The starting design is a 118-residue nanobody that sits against the strands and neighbouring loops of a Streptomyces F5/8 type C domain-containing protein, using its CDRs and part of its framework. Nothing here has been measured: every structure and outcome is a prediction.

Target sequence: MRRSVYNMLVAKPTIAPALIASTTSGAAVDRLVDGDAARSAMILIHAGTVTDGTHTIEVQDSPNGSDWTAVAAEFLQGSEPAITSSNDAQVHEIGYTGHQRYLRVVSTVSGSPATGGVYGATVLLGYGRKMPPSRA

Starting design: QVQLVESGGGLVQAGGSLRLSCAASGSLSNYLIMGWYRQAPGKERELVAAILIASGRPYYADSVKGRFTISRDNAKNTVYLQMNSLKPEDTAVYYCAAILWSTLEDYWGQGTQVTVSS

Predicted structure:
């Protein structure tokens, strides 16, 4: 029952796929599945066509799901993209090596887009019990 | 409808090798991630290896790192698990699993038996 989910990859949306033309804060994703240890996390931005605007992706974490802080670059594997028409139509991958319980993605939209872009953000959760505890 | 068909299991002596194949329905680009789980008698199913389809980035359980290699062939819509230096504790039913972008839910094959004799 709960133990079968314990050792499995789980995918949860933080920004639901949509046409996005303005700044959007994603839903909180709890890294504790079934109350167990926090699972490793990979953030996936699945971008379709981005017609205009600059859609700057920020990964945030939180100890409690309410108090959000941008994740420092040393706790990210890869880089947070600024998505435009020149790097759309692809999946952007960002690993998370921090230790906070909650994750979300915020997309800050600039350039006053007339149309915007089609994308979403998903958190993929994996091995939770042996997560890297800290970073230097 | 998702269909995952495993093949390549069998009996092998310790130290030997096997390659498992998972043929998927439709284009691999429909999948977020594909991978292999295994379940030994009396134990819970555990993740062995996974591959992010867009980038080809692999994941491995600590118990198989350096011995197993996961890969994909987009033209054949197939994911492979190359298992080298096999040990008796690798004996299990191996299941292919996948998550689609459209549903974000797990899909499973029927499994293939791997038996490693000492």
């Amino acid at each position: 029952m709960r133990r079968s989910v314990y050792n499995m990859l789980v995918a949860k949306p933080t920004i639901a796929p949509a046409l996005i033309a303005s700044t959007t804060s994603g839903a909180a994703v709890d890294r504790l599945v079934d109350g167990d240890a926090a699972r490793s996390a990979m953030i996936l931005i699945h971008a379709g066509t981005v017609t205009d605007g600059t859609h700057t992706i920020e990964v945030q974490d939180s100890p409690n799901g309410s108090d959000w802080t941008a994740v420092a670059a040393e706790f990210l594997q890869g880089s947070e993209p600024a998505i435009t028409s020149s790097n759309d139509a692809q999946v952007h991958e960002i690993g998370y090596t921090g230790h906070q319980r909650y994750l979300r993605v915020v997309s800050t939209v600039s350039g006053s887009p007339a149309t915007g872009g089609v994308y979403g953000a998903t958190v993929l959760l994996g091995y939770g019990r042996k997560m890297p505890p800290s970073r230097a | 409808q998702v269909q995952l068909v495993e093949s390549g299991g069998g009996l092998v002596q310790a130290g030997g090798s096997l390659r498992l194949s998972c043929a998927a329905s439709g284009s691999l680009s429909n999948y977020l991630i594909m991978g292999w789980y295994r379940q030994a008698p009396g134990k819970e199913r555990e993740l062995v290896a996974a591959i992010l389809i867009a980038s080809g980035r692999p994941y491995y359980a600590d118990s198989v790192k350096g011995r197993f290699t996961i890969s994909r062939d987009n033209a054949k819509n197939t994911v492979y698990l190359q298992m080298n230096s096999l040990k008796p504790e690798d004996t299990a039913v191996y299941y292919c699993a996948a998550i689609l972008w459209s549903t974000l839910e797990d899909y499973w094959g029927q499994g293939t038996q791997v038996t490693v004799s000492s």

Numbering runs sequentially along each chain, not by an antibody scheme. In CDR1, Leu32 rests on target Leu44 and Leu124, and Ile33 on target Leu9. In CDR2, Ala54 meets target Val91, Ser55 hydrogen-bonds to target Glu93, and Arg57 lies against target Met42. CDR3 places Ile99 on target Ala11, Trp101 on target Leu44, His46 and Val91, and Leu104 on target Ala11, Pro13 and Thr122. The framework holds a loop near the target's N-terminus: Tyr37 and Trp108 touch target Met8, Leu47 touches target Leu9, and Tyr37 also hydrogen-bonds to the Leu9 backbone.

The Leu104Met variant is predicted to bind the target far less avidly than the starting design, which remains the incumbent, or best design so far. The CDR3 leucine covers target Ala11, Pro13 and Thr122, whereas the methionine design cannot be placed reliably. Both side chains are hydrophobic, so leucine's compact, branched shape may be what this patch needs.

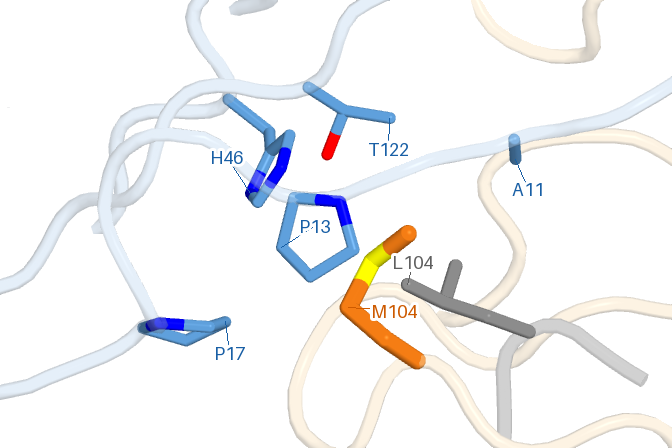
Leu104Met, with the old side chain in gray, the new one in orange, and target residues including Ala11, Pro13 and Thr122 in blue. These views use one predicted model apiece and draw its polar contacts as dashes; the description keeps to bonds found in a majority of the models.

With Arg57Leu installed, the nanobody is expected to prove a far inferior binder. This CDR2 position leaves target Met42 for target Tyr127, which the leucine touches and hydrogen-bonds through its own backbone. Elsewhere, Leu32 loses target Leu124, Trp101 loses target Leu44, and Tyr37 loses its hydrogen bond to target Leu9. These losses seem to outweigh the local gain, and Arg57 stays.

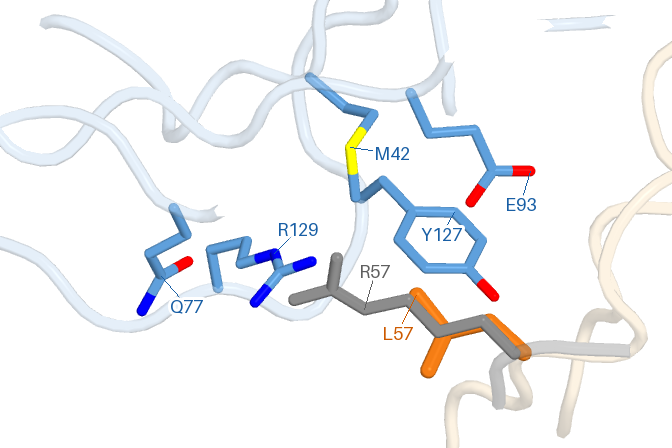
Arg57Leu beside target Met42, Glu93 and Tyr127.

Trp101Tyr: a worse binder, by prediction. The CDR3 tryptophan spans target Leu44, His46 and Val91, but tyrosine keeps only His46, and binder Leu32 comes away from target Leu124. A single ring is probably too small to bridge these strand residues, and the mutation is dropped.

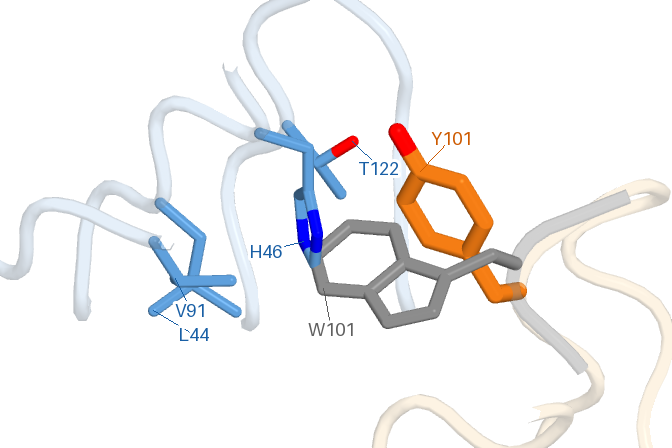
Trp101Tyr with target Leu44, His46 and Val91.

One would expect the Trp101Phe variant to bind the target much more weakly than the incumbent. Like tyrosine, phenylalanine holds target His46 while giving up Leu44 and Val91, and binder Leu32 again loses target Leu124. Aromatic character alone does not appear to replace the broad indole, so Trp101 stays.

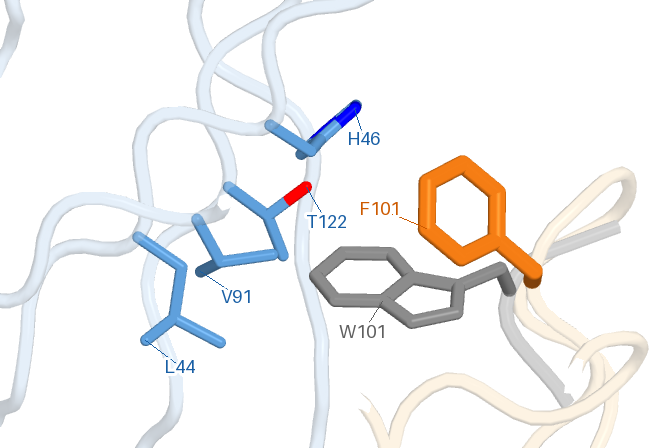
Trp101Phe with target Leu44, His46 and Val91.

Predicted consequence of Tyr59Phe: greatly strengthened binding. The CDR2 tyrosine has no lasting contact with the target, while phenylalanine settles against Tyr127 in a target loop. The only chemical difference is a hydroxyl, and removing it plausibly lets the ring approach without the cost of burying a polar group. This design becomes the incumbent.

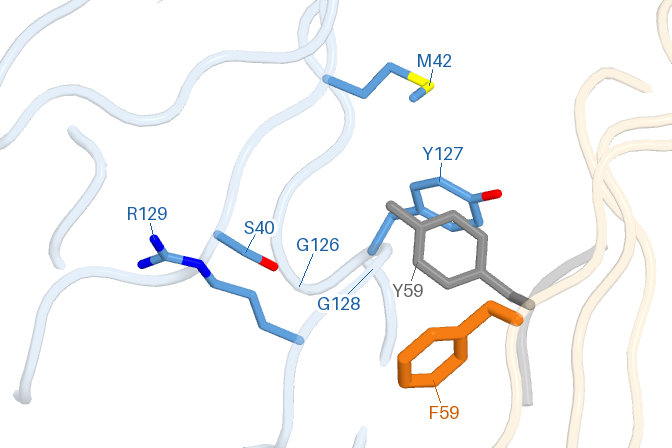
Tyr59Phe near target Met42, Tyr127 and Gly128.

The Leu104Trp variant is likely to bind the target far less avidly than the new incumbent. Leucine's fit against target Ala11, Pro13 and Thr122 gives way to a model with no dependable binding position. The indole may be too bulky here, though there are no contacts to confirm it. Leu104 is retained.

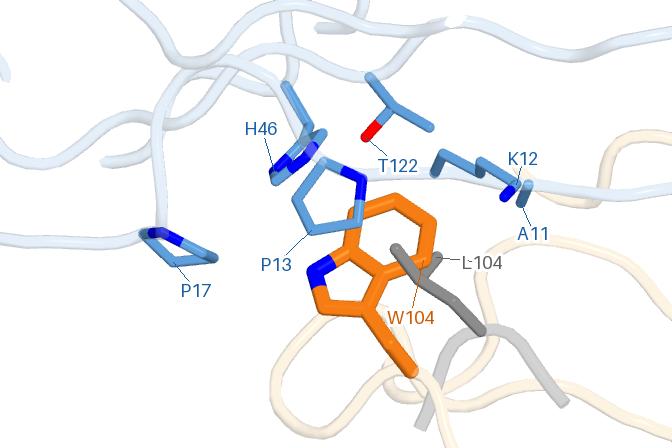
Leu104Trp beside target Ala11, Pro13 and Thr122.

With Trp101Met installed, the design is predicted to be a much poorer binder. Methionine reaches target His46 but not Leu44 or Val91. The nanobody also moves, separating Leu32 from target Leu124 and Leu104 from target Thr122. This suggests that the tryptophan, which is kept, helps seat the surrounding interface in a way a flexible hydrophobic chain cannot.

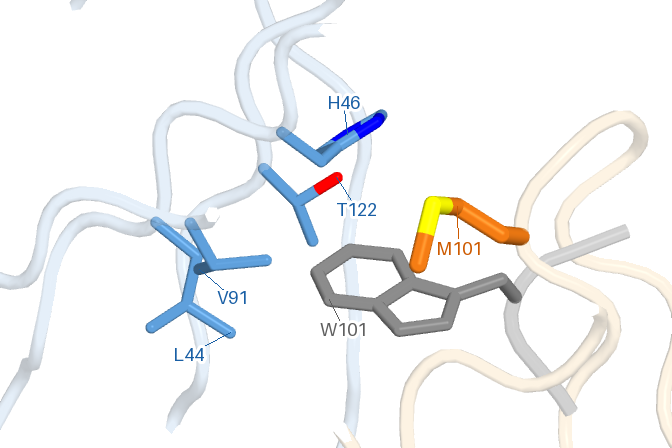
Trp101Met with target Leu44, His46, Val91 and Thr122.

Leu32Tyr: a far worse binder, as modelled. The CDR1 leucine nestles against target Leu44 and Leu124, and with tyrosine no trustworthy arrangement of the complex emerges. A rigid ring with a polar tip may fit poorly against these aliphatic side chains. The incumbent stands.

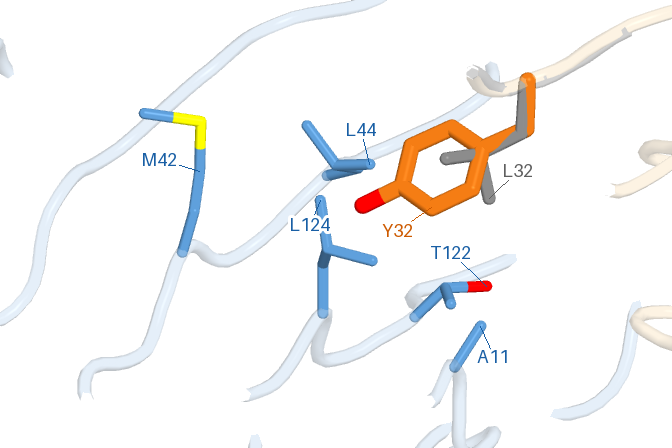
Leu32Tyr overlaid on the earlier design's pose, with target Leu44 and Leu124.

One would expect the Ile33Val variant to bind the target more tightly than the incumbent. Valine preserves this CDR1 position's contact with target Leu9 and adds target Leu124. It is still hydrophobic and beta-branched but one carbon smaller, which may let the loop sit more snugly. The design carrying both Tyr59Phe and Ile33Val becomes the incumbent.

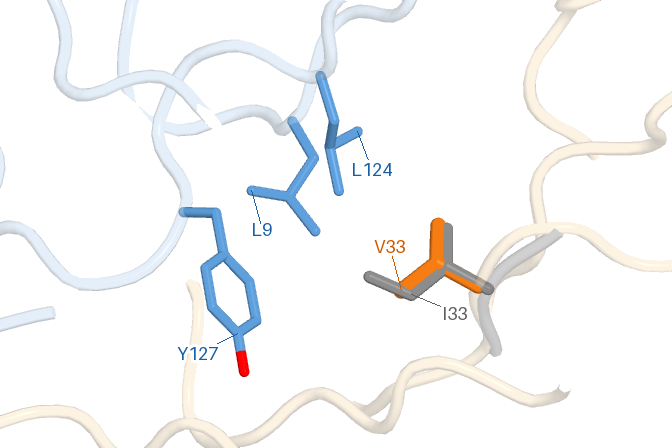
Ile33Val among target Leu9, Leu124 and Tyr127.

Computed consequence of Ser55Lys: binding roughly preserved. The CDR2 serine's hydrogen bond to target Glu93 disappears, but lysine lies along that glutamate and hydrogen-bonds to the backbone of target Val91. No salt bridge appears despite the opposite charges. The exchange looks about even, and the incumbent keeps Ser55.

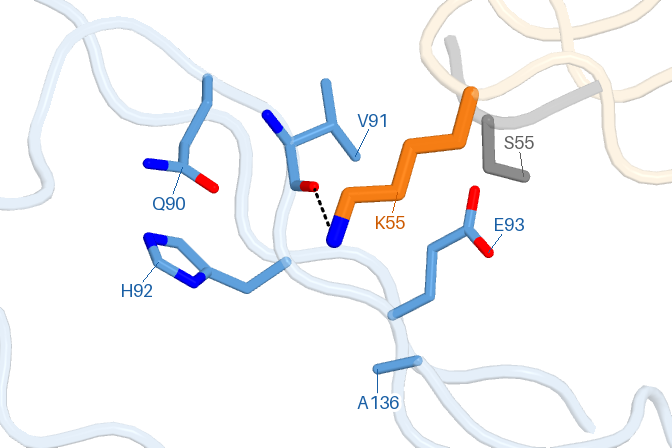
Ser55Lys beside target Val91, His92 and Glu93.

The Ser55Phe variant is predicted to bind the target much less avidly than the incumbent. Phenylalanine leans on target Val91 and Glu93, but its side chain cannot replace serine's hydrogen bond. The nanobody shifts, and Ile99 loses a contact with target Leu9 that it makes in the incumbent. Since the long lysine is tolerated, the likely problem is a rigid, nonpolar ring against a carboxylate. The mutation is discarded.

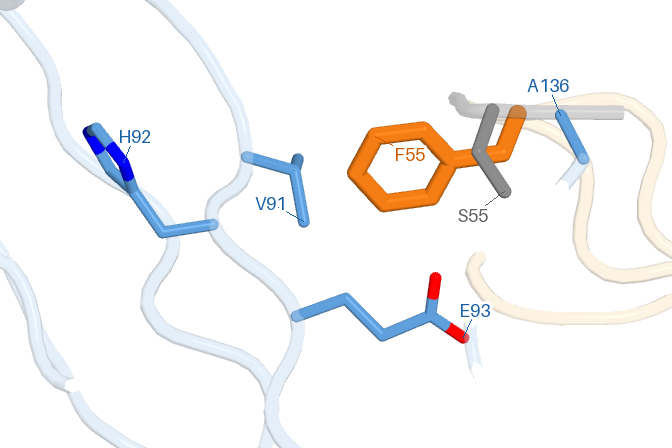
Ser55Phe beside target Val91, His92 and Glu93.

With Leu32Met installed, the nanobody is expected to prove a roughly equivalent binder. Methionine keeps target Leu44 and trades target Leu124 for Ala11 and Thr122. A flexible hydrophobic chain can apparently find another way to fill this space, but without a clear gain Leu32 remains.

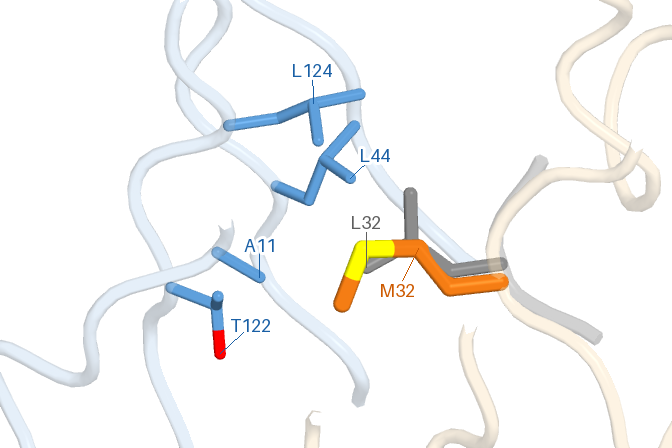
Leu32Met with target Ala11, Leu44, Thr122 and Leu124.

Trp101Arg: a far worse binder, by prediction. Where tryptophan covers target Leu44, His46 and Val91, the arginine design finds no well-defined place on the target. Its guanidinium is flat but charged, and probably a poor match for this largely nonpolar patch. The incumbent is unchanged.

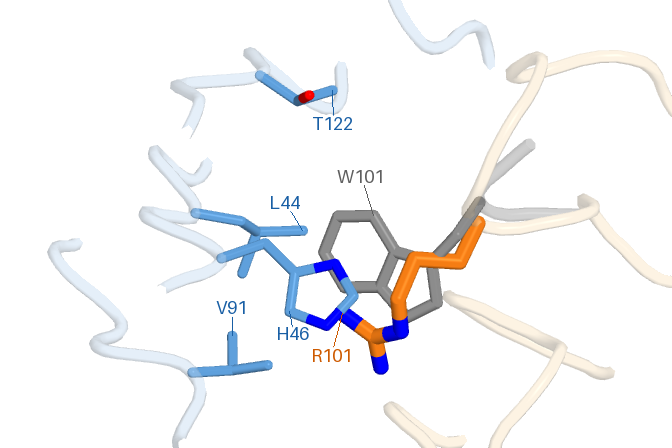
Trp101Arg overlaid on the earlier design's pose, with target Leu44, His46 and Val91.

One would expect the Ile99Phe variant to bind the target far more weakly than the incumbent. The CDR3 isoleucine fits against target Leu9 and Ala11, while the phenylalanine complex is too uncertain for its contacts to be read. Crowding by the larger ring is a reasonable guess, and Ile99 stays.

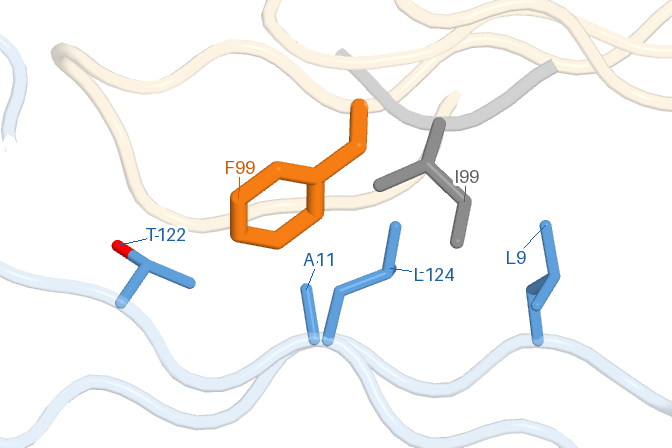
Ile99Phe near target Leu9, Ala11 and Leu124.

Predicted consequence of Trp101Lys: greatly weakened binding. As with arginine, no reliable placement survives the removal of the indole from target Leu44, His46 and Val91. Uncharged replacements also fare poorly, so the missing broad surface is probably the shared cause, with charge perhaps an added penalty. Trp101 is retained.

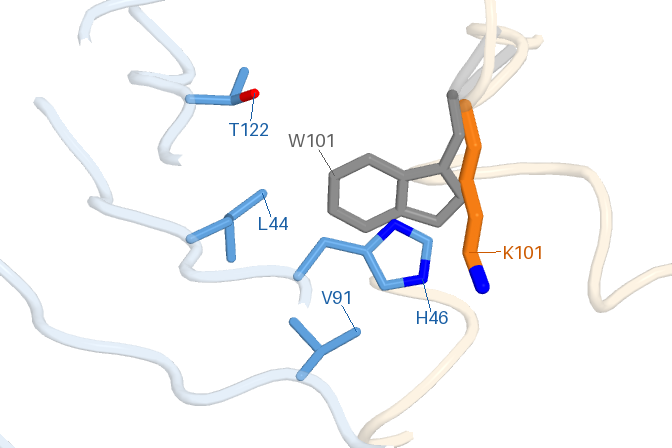
Trp101Lys overlaid on the earlier design's pose, with target Leu44, His46 and Val91.

The Leu32Phe variant is expected to bind the target far less avidly than the incumbent. Leucine's seat on target Leu44 and Leu124 gives way to an uncertain complex, just as with tyrosine. Because phenylalanine has no hydroxyl and methionine is tolerated, the ring's width and rigidity are the more likely obstacle. The mutation is not carried forward.

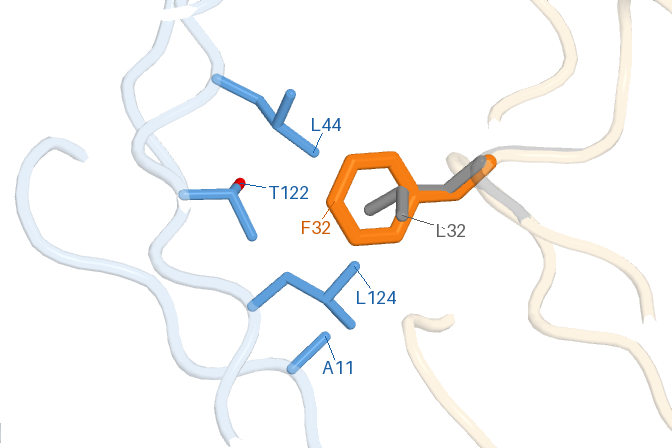
Leu32Phe overlaid on the earlier design's pose, with target Leu44 and Leu124.

With Leu104His installed, the design is predicted to prove a far inferior binder. Histidine still touches target Ala11, Pro13 and Thr122 and even adds a hydrogen bond to Thr122, so the local contacts do not explain the loss. The nanobody does change position, hinting that the polar ring fits only at a cost to the overall seating. Leu104 stays.

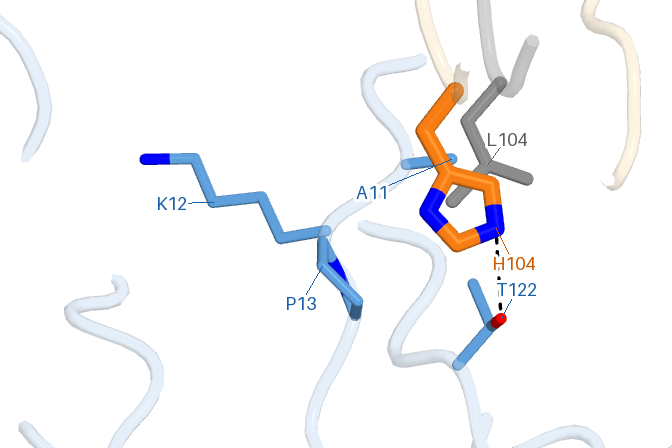
Leu104His beside target Ala11, Lys12, Pro13 and Thr122.

The best design overall carries Ile33Val and Tyr59Phe, and is predicted to bind far better than the starting design.

Final design: QVQLVESGGGLVQAGGSLRLSCAASGSLSNYLVMGWYRQAPGKERELVAAILIASGRPFYADSVKGRFTISRDNAKNTVYLQMNSLKPEDTAVYYCAAILWSTLEDYWGQGTQVTVSS

Its interface is modelled with confidence. Val33 lies against target Leu9 and Leu124, and Phe59 against target Tyr127 and Gly128. More of CDR2 now engages that loop, with Leu52 touching target Tyr127 as well as Met42, and the Pro58 backbone hydrogen-bonding to Tyr127. Binder Arg57 forms a salt bridge with target Glu93, and the backbone of framework Arg45 hydrogen-bonds to target Asn7.

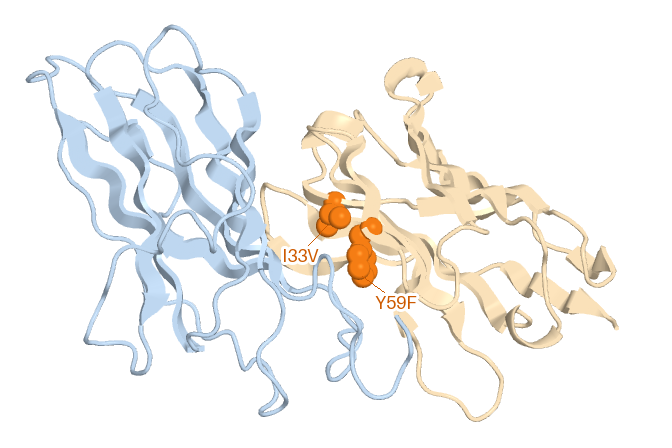
The whole final complex, with the target in pale blue, the binder in pale orange, and the Ile33Val and Tyr59Phe side chains as orange spheres.

For this target, the predictions favor a closely fitted hydrophobic surface. In the binder, that means tryptophan at 101 to span target Leu44, His46 and Val91, leucine at 104, isoleucine at 99, and leucine or methionine at 32. The gains come from small trims: valine at 33 against target Leu9 and Leu124, and phenylalanine at 59 against target Tyr127. Near target Glu93, the predictions favor polar side chains, with serine or lysine at 55 and arginine at 57. The framework contacts with target Met8 and Leu9 are present in both the starting and final designs, though no mutation tests them. The changes to avoid are aromatic rings at binder positions 32, 55, 99 and 104, methionine at 104, leucine at 57, and smaller or charged replacements for Trp101.